# Editing a minibinder against Daphnia RPC9

The surface covered by this binder was mostly helical, with leucine, isoleucine and tyrosine side chains set among polar groups and an N-terminal loop alongside. It belonged to RPC9, a subunit of DNA-directed RNA polymerase III from Daphnia.

Target sequence: MEIIDANTAMLSNFEVLGLLNSSRVKGDQTRNQSGSLATITYEAIKYLEGTPAALQSEGCFKKFLEDVKKFGLTIKEKTMILNLRPKTDVEISLIVQSTDQERLTEEQIEELIELIQNTLPE

The starting minibinder, 92 residues long: SREELIKQIRLIINIIKNIIRYLASKFGVDDPEVREAAEEALNDPTPSTILKVLRAAEKHASPEQKKDLAIVYKLFSVLSRDLEELLRILSQ

The predicted pose of the binder on its target:
């Protein structure tokens, strides 16, 4: 189980979409029975292409991850921001308010919203 | 919009069910454990029931089949995570 799963659970949708596109092999997956894995993979790619990840680039991804360091967010929280591209303080609070403790000030939340707007396309 | 959110949730659920059907068709012919786990997961598609199918399939998988299962697990992990978050947003 660990061999199969741990790294994928920590990847953003942008990173997963990149892996699926780069590892896509047409020839072996076109047969009747094996076509179901290729079909499932295609359906997943179509889903991801409808999310914020489809508009992201290596450039914006790296800039966001560098600039977000000052907020002290967990890997899970950063991944959710990349995947959801929150726009409001309520959405940010839902992502980073995993405990009853106030982790970001209102000023920090406003700064994070601006960072998202400036780095992640929509 | 709420309608687009529901549409995405339905899409994810359909893909997850197709993953379960793929596992049953590929790994369940000669393996009653896989077949029974897949039936349970189709009736109740939760992370727990689907992981049971994957573990059962991996048990006797060849090295080539393990590569396919790694792809399946990656797809399920992304879809499951996104489904959970979309359902959370919908409840607001």
């Amino acid at each position: 189980m660990e061999i199969i799963d741990a790294n994928t659970a920590m990847l953003s949708n942008f990173e997963v979409l990149g892996l699926l596109n780069s590892s896509r092999v047409k020839g072996d997956q076109t047969r009747n029975q094996s076509g179901s894995l290729a079909t499932i993979t295609y359906e997943a790619i179509k889903y991801l292409e409808g999310t914020p990840a489809a508009l992201q680039s290596e450039g914006c991804f790296k800039k966001f991850l560098e600039d977000v360091k000052k907020f002290g967010l967990t890997i899970k929280e950063k991944t959710m921001i990349l995947n959801l591209r929150p726009k409001t303080d309520v959405e940010i609070s839902l992502i980073v308010q995993s405990t009853d403790q106030e982790r970001l000030t209102e000023e920090q939340i406003e700064e994070l919203i601006e960072l998202i707007q400036n780095t992640l396309p929509e | 919009s709420r309608e687009e959110l529901i549409k995405q949730i339905r899409l994810i659920i359909n893909i997850i069910k197709n993953i379960i059907r793929y596992l049953a068709s590929k790994f369940g012919v000669d393996d009653p454990e896989v077949r029974e786990a897949a039936e349970e997961a189709l009736n109740d598609p939760t992370p727990s029931t689907i992981l049971k199918v994957l573990r059962a399939a991996e048990k006797h998988a060849s090295p080539e089949q393990k590569k396919d299962l790694a792809i399946v697990y990656k797809l399920f992990s992304v879809l499951s995570r996104d489904l959970e978050e979309l359902l959370r947003i919908l409840s607001q």

The binder met the target mainly through its helices 1 and 4. Each round made one edit to the best design so far, called the reference. Every structure and every effect on binding was computed, not measured.

## Round 1: P to E at position 47

The variant with P to E at position 47 was modelled as a weaker binder. The proline, in helix 3, had no steady contact with the target, yet the variant could not be placed with confidence. The contacts did not explain this, and the starting design remained the reference.

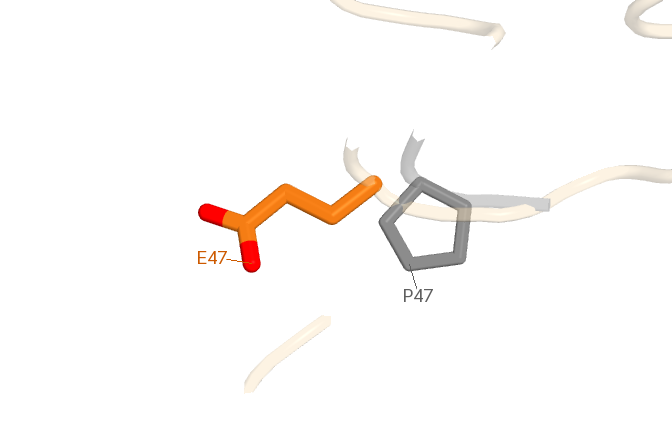
P to E at position 47, with the old side chain gray and the new one orange; target residues, blue in close-ups, were too distant to draw. Throughout, dashed lines are the polar contacts of just the one model drawn; the text follows the consensus of the predictions, so the two can differ.

## Round 2: D to T at position 82

With D to T at position 82, predicted binding went down sharply. From helix 4, the aspartate had hydrogen-bonded to target N13 and Y47 and packed against the tyrosine. Threonine gave no reliable binding arrangement, probably because its hydroxyl could not bridge those residues as a carboxylate did. The aspartate stayed.

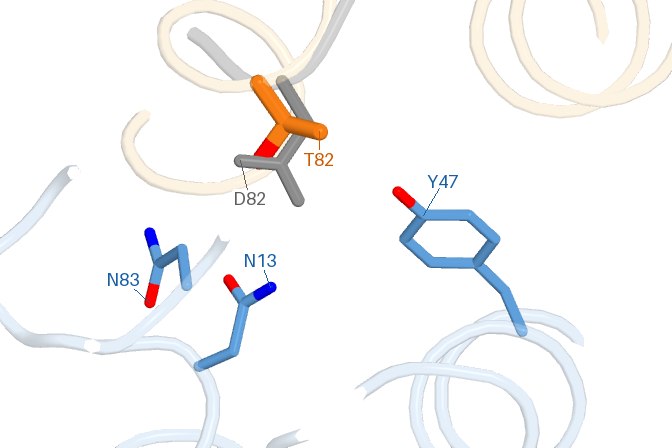
D to T at position 82, with target N13, Y47 and N83.

## Round 3: Q to N at position 92

Changing Q to N at position 92 was predicted to make the binder stick more tightly. This C-terminal residue lay against target L94 before and after, while binder Y73 lost its contact with target D5. Neither observation accounted for the gain. The N92 variant became the reference.

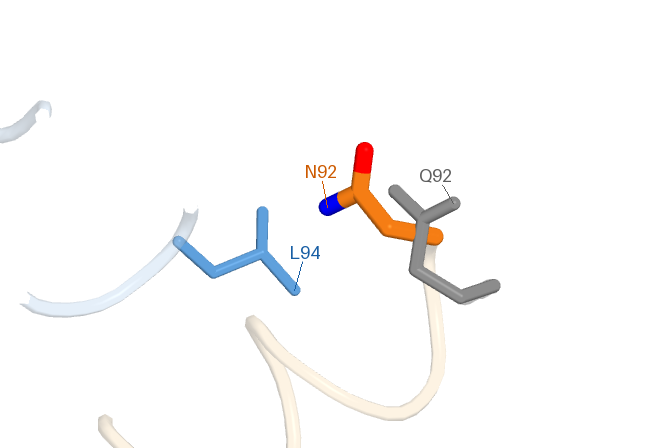
Q to N at position 92, beside target L94.

## Round 4: L to D at position 79

After L to D at position 79, computed affinity fell steeply. The leucine, in helix 4, had rested on target Y47. With aspartate the binder sat differently, and the new side chain only grazed target S36. Burying a charge against the aromatic ring was presumably too costly, and the leucine was kept.

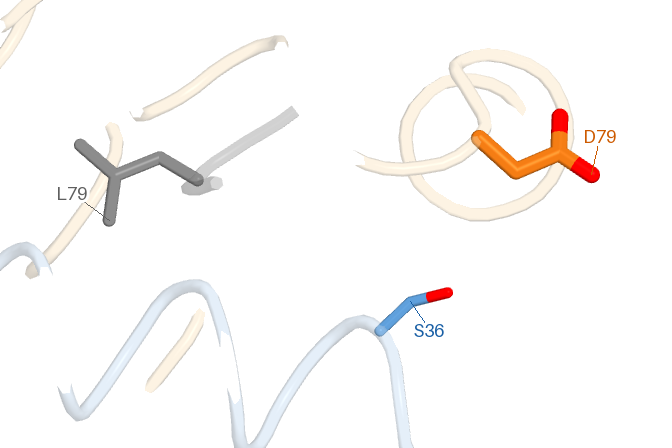
L to D at position 79, with target S36 and the old binder laid onto the new pose.

## Round 5: L to F at position 11

When L to F at position 11 was applied, the expected grip on the target was about the same. The leucine, in helix 1, touched target Y47, and phenylalanine reached K46 as well. The wider contact brought no clear benefit, so the reference stood.

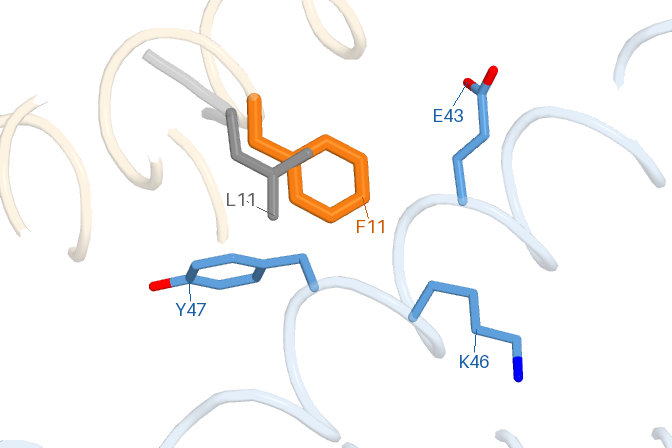
L to F at position 11, with target E43, K46 and Y47.

## Round 6: R to G at position 81

Modelled with the target, the variant with R to G at position 81 seemed a weaker binder. The arginine, in helix 4, had hydrogen-bonded to target N13 and the backbone of L11, whereas glycine merely brushed target M80. Elsewhere, binder K74 met target L11 and binder E58 came against the like-charged target E2, while binder I19 and I89 lost target I40 and L84, respectively. The missing hydrogen bonds were a likely cause, perhaps along with glycine's poor fit in helices. The edit was dropped.

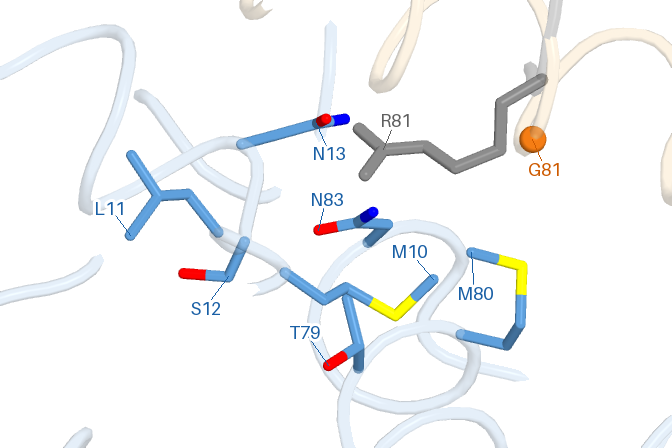
R to G at position 81, with target residues including L11, N13 and M80.

## Round 7: I to W at position 12

With I to W at position 12, predicted binding dropped a long way. The isoleucine, in helix 1, had packed against target Y47, and the variant had no convincing placement. The indole was plausibly too large for that space, and the isoleucine remained.

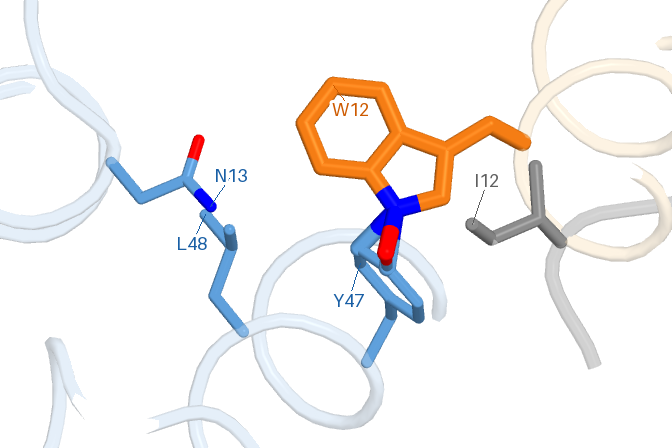
I to W at position 12, with target N13, Y47 and L48.

## Round 8: K to Y at position 74

Put simply, K to Y at position 74 tightened the modelled binding. The lysine, in helix 4, had no steady partner in the reference. Tyrosine settled against target V16, and binder E58 gained contact with target M1. An aromatic ring probably covered the nonpolar valine better than a flexible, charged chain could. Y74 was carried forward with N92.

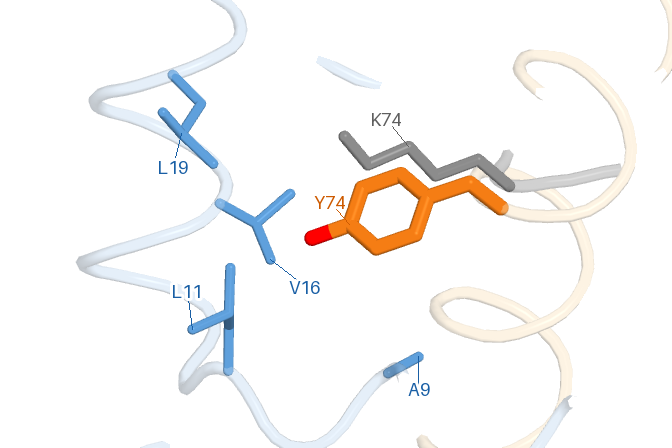
K to Y at position 74, with target A9, L11, V16 and L19.

## Round 9: E to H at position 58

Following E to H at position 58, computed affinity was far lower. The glutamate, in helix 3, had leaned on target M1, and with histidine the binder's position became uncertain. That contact alone hardly explained so large a loss. The reference kept E58.

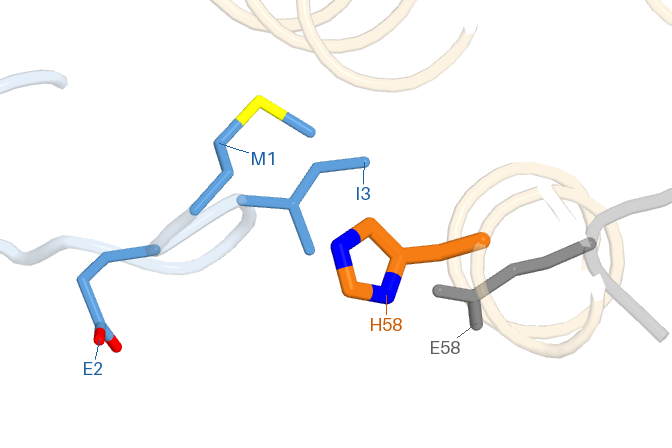
E to H at position 58, with target M1, E2 and I3.

## Round 10: R to H at position 81

When R to H at position 81 was applied, the interaction was predicted to weaken greatly. In this reference, arginine hydrogen-bonded to target N13 and the backbone of A9 and L11; histidine only packed against target M10. Binder contacts shifted along the target's N-terminal loop, binder Q8 lost its hydrogen bond to the backbone of target G50, and binder I71 left target L37. Like glycine, histidine apparently could not replace arginine's reach and hydrogen-bond donors, and it was not kept.

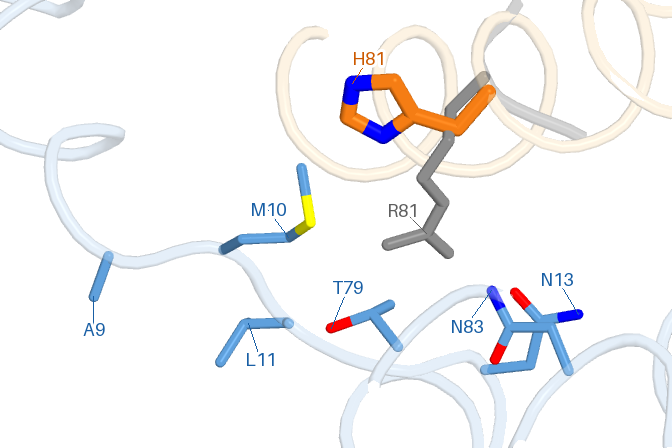
R to H at position 81, with target residues including A9, M10, L11 and N13.

## Round 11: L to W at position 11

The variant with L to W at position 11 was modelled as binding more weakly. Tryptophan touched target K46 and Y47, as phenylalanine had, but binder Q8 lost its bond to target G50 and binder E58 moved from target M1 to I3. The site seemed to tolerate a phenyl ring, while the larger indole may have nudged the binder aside. Leucine stayed.

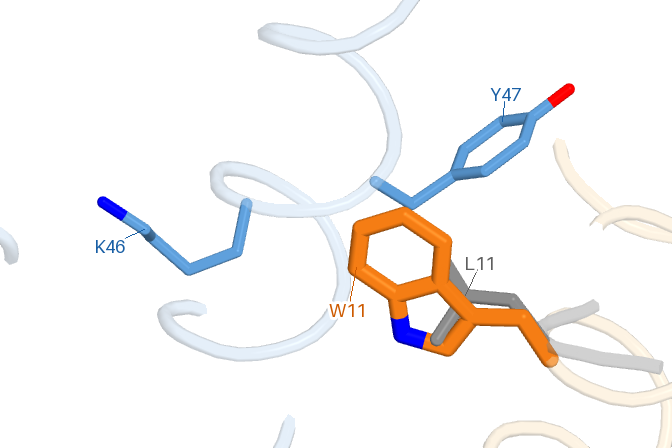
L to W at position 11, with target K46 and Y47.

## Round 12: I to W at position 12

When I to W at position 12 was repeated, now with Y74 present, predicted binding again went down sharply. Isoleucine's packing against target Y47 gave way to a complex with no dependable geometry, and the edit was again discarded.

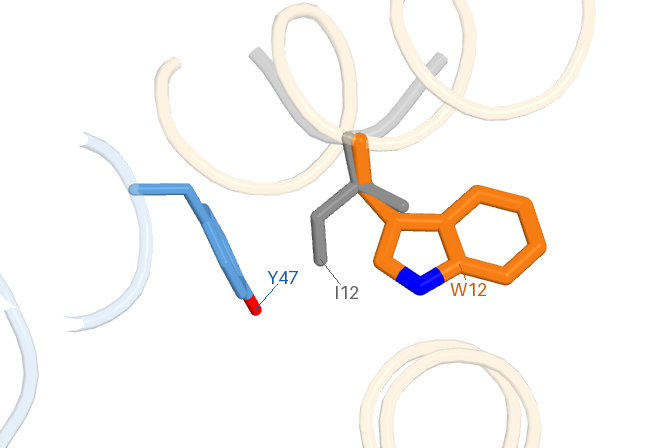
I to W at position 12, beside target Y47.

## Round 13: I to V at position 19

Changing I to V at position 19 was predicted to make the binder stick much less tightly. The isoleucine, in helix 1, had sat against target I40, and the valine variant could not be reliably positioned. Valine is only one carbon smaller, which suggested a need for closely fitted packing. I19 was retained.

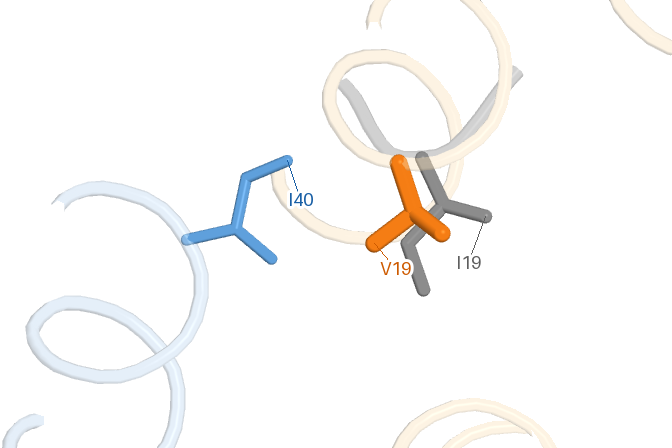
I to V at position 19, beside target I40.

## Round 14: I to F at position 12

After I to F at position 12, computed affinity plunged. As with tryptophan, no trustworthy arrangement replaced the one with isoleucine against target Y47. Aromatic bulk in general seemed unwelcome here, and the reference was unchanged.

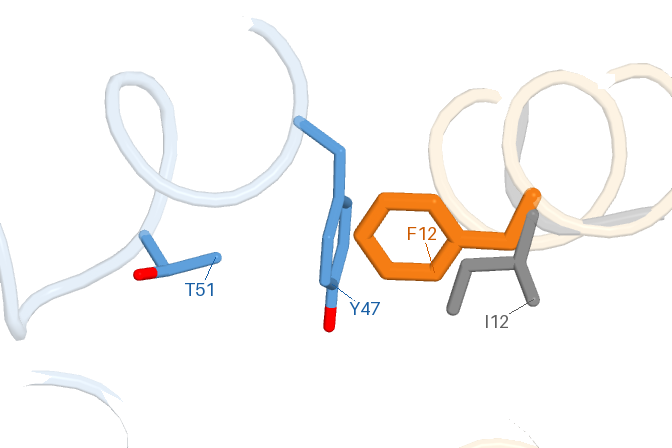
I to F at position 12, with target Y47 and T51 and the variant laid onto the earlier design's pose.

## Round 15: I to M at position 71

When I to M at position 71 was applied, the hold on the target was expected to strengthen. Both side chains packed from helix 4 against target L37, and binder E58 lost its contact with target M1. The contacts gave no clear reason, though flexible, unbranched methionine may have fitted the leucine better. M71 joined the reference.

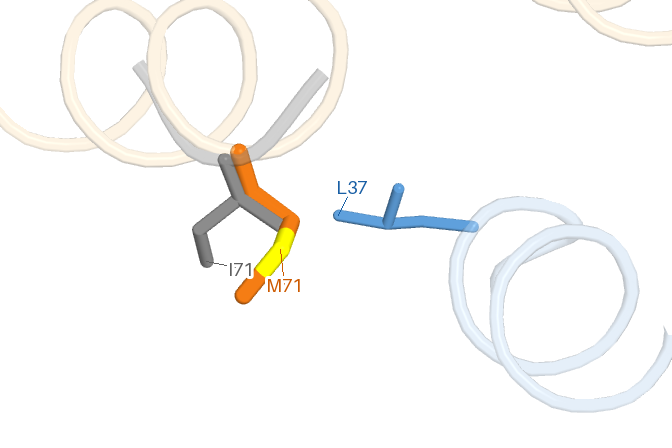
I to M at position 71, beside target L37.

## Round 16: I to Y at position 19

The variant with I to Y at position 19 was modelled as a far weaker binder. Tyrosine kept the contact with target I40, reached L37 and hydrogen-bonded to T41. Binder I15 and N18 gained packing against target A44 and I40, respectively, but binder Q8 lost its bond to target G50. Taken with valine, this suggested that isoleucine's shape mattered more than added contacts. The edit was set aside.

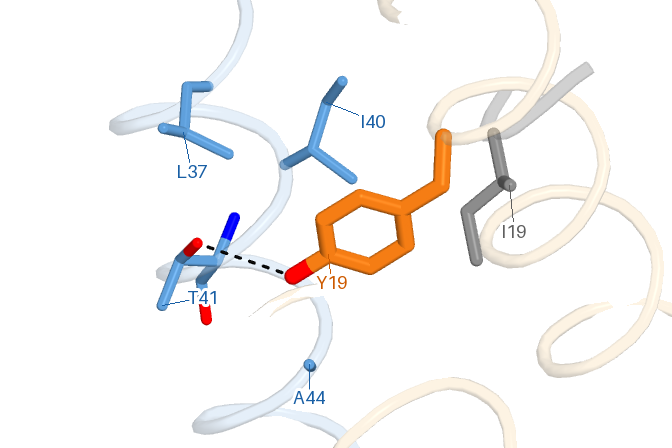
I to Y at position 19, with target L37, I40, T41 and A44.

## Round 17: I to F at position 89

With I to F at position 89, predicted binding went up. Near the end of helix 4, isoleucine had touched only target L84. Phenylalanine kept that contact and extended to E91, L94 and I95, probably filling out a largely nonpolar patch. The edit was kept.

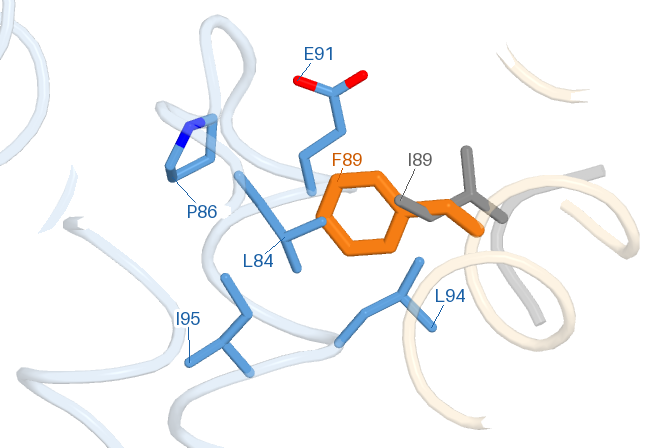
I to F at position 89, with target L84, P86, E91, L94 and I95.

## The final design

The best design carried M71, Y74, F89 and N92, and was predicted to bind far better than the start.

Final sequence: SREELIKQIRLIINIIKNIIRYLASKFGVDDPEVREAAEEALNDPTPSTILKVLRAAEKHASPEQKKDLAMVYYLFSVLSRDLEELLRFLSN

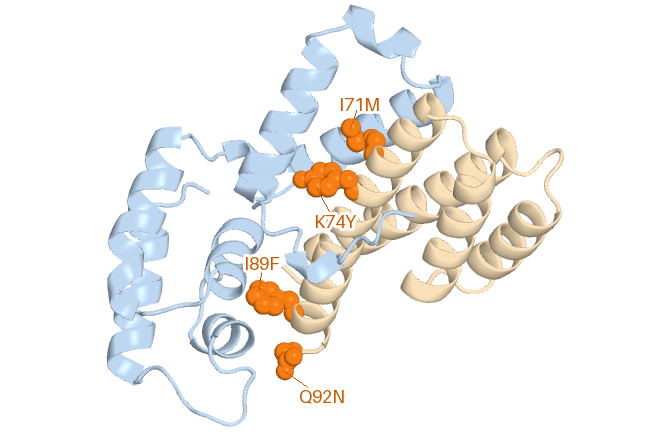
The whole final complex, with the target pale blue, the binder pale orange and the side chains that differ from the start as orange spheres.

## What this target wanted from a binder

The predictions favored closely fitted aliphatic side chains at the heart of the interface: binder I12 and L79 against target Y47, and binder I19 against target I40. They also favored specific polar anchors, with binder D82 bridging target N13 and Y47, and binder R81 reaching target N13 and the loop backbone at A9 and L11.

The predicted gains lay along helix 4 and just beyond it: methionine at 71 against target L37, tyrosine at 74 over target V16, phenylalanine at 89 on the patch around target L84 and L94, and, for unclear reasons, asparagine at 92.

The predictions disfavored aromatic rings at binder position 12, a smaller or much larger residue at 19, a negative charge at 79, and loss of either polar anchor. Position 11 tolerated phenylalanine but fared worse with tryptophan. Binder P47 and E58 were each preferred to the one replacement tried, so sparse contact with the target did not make a position safe to edit.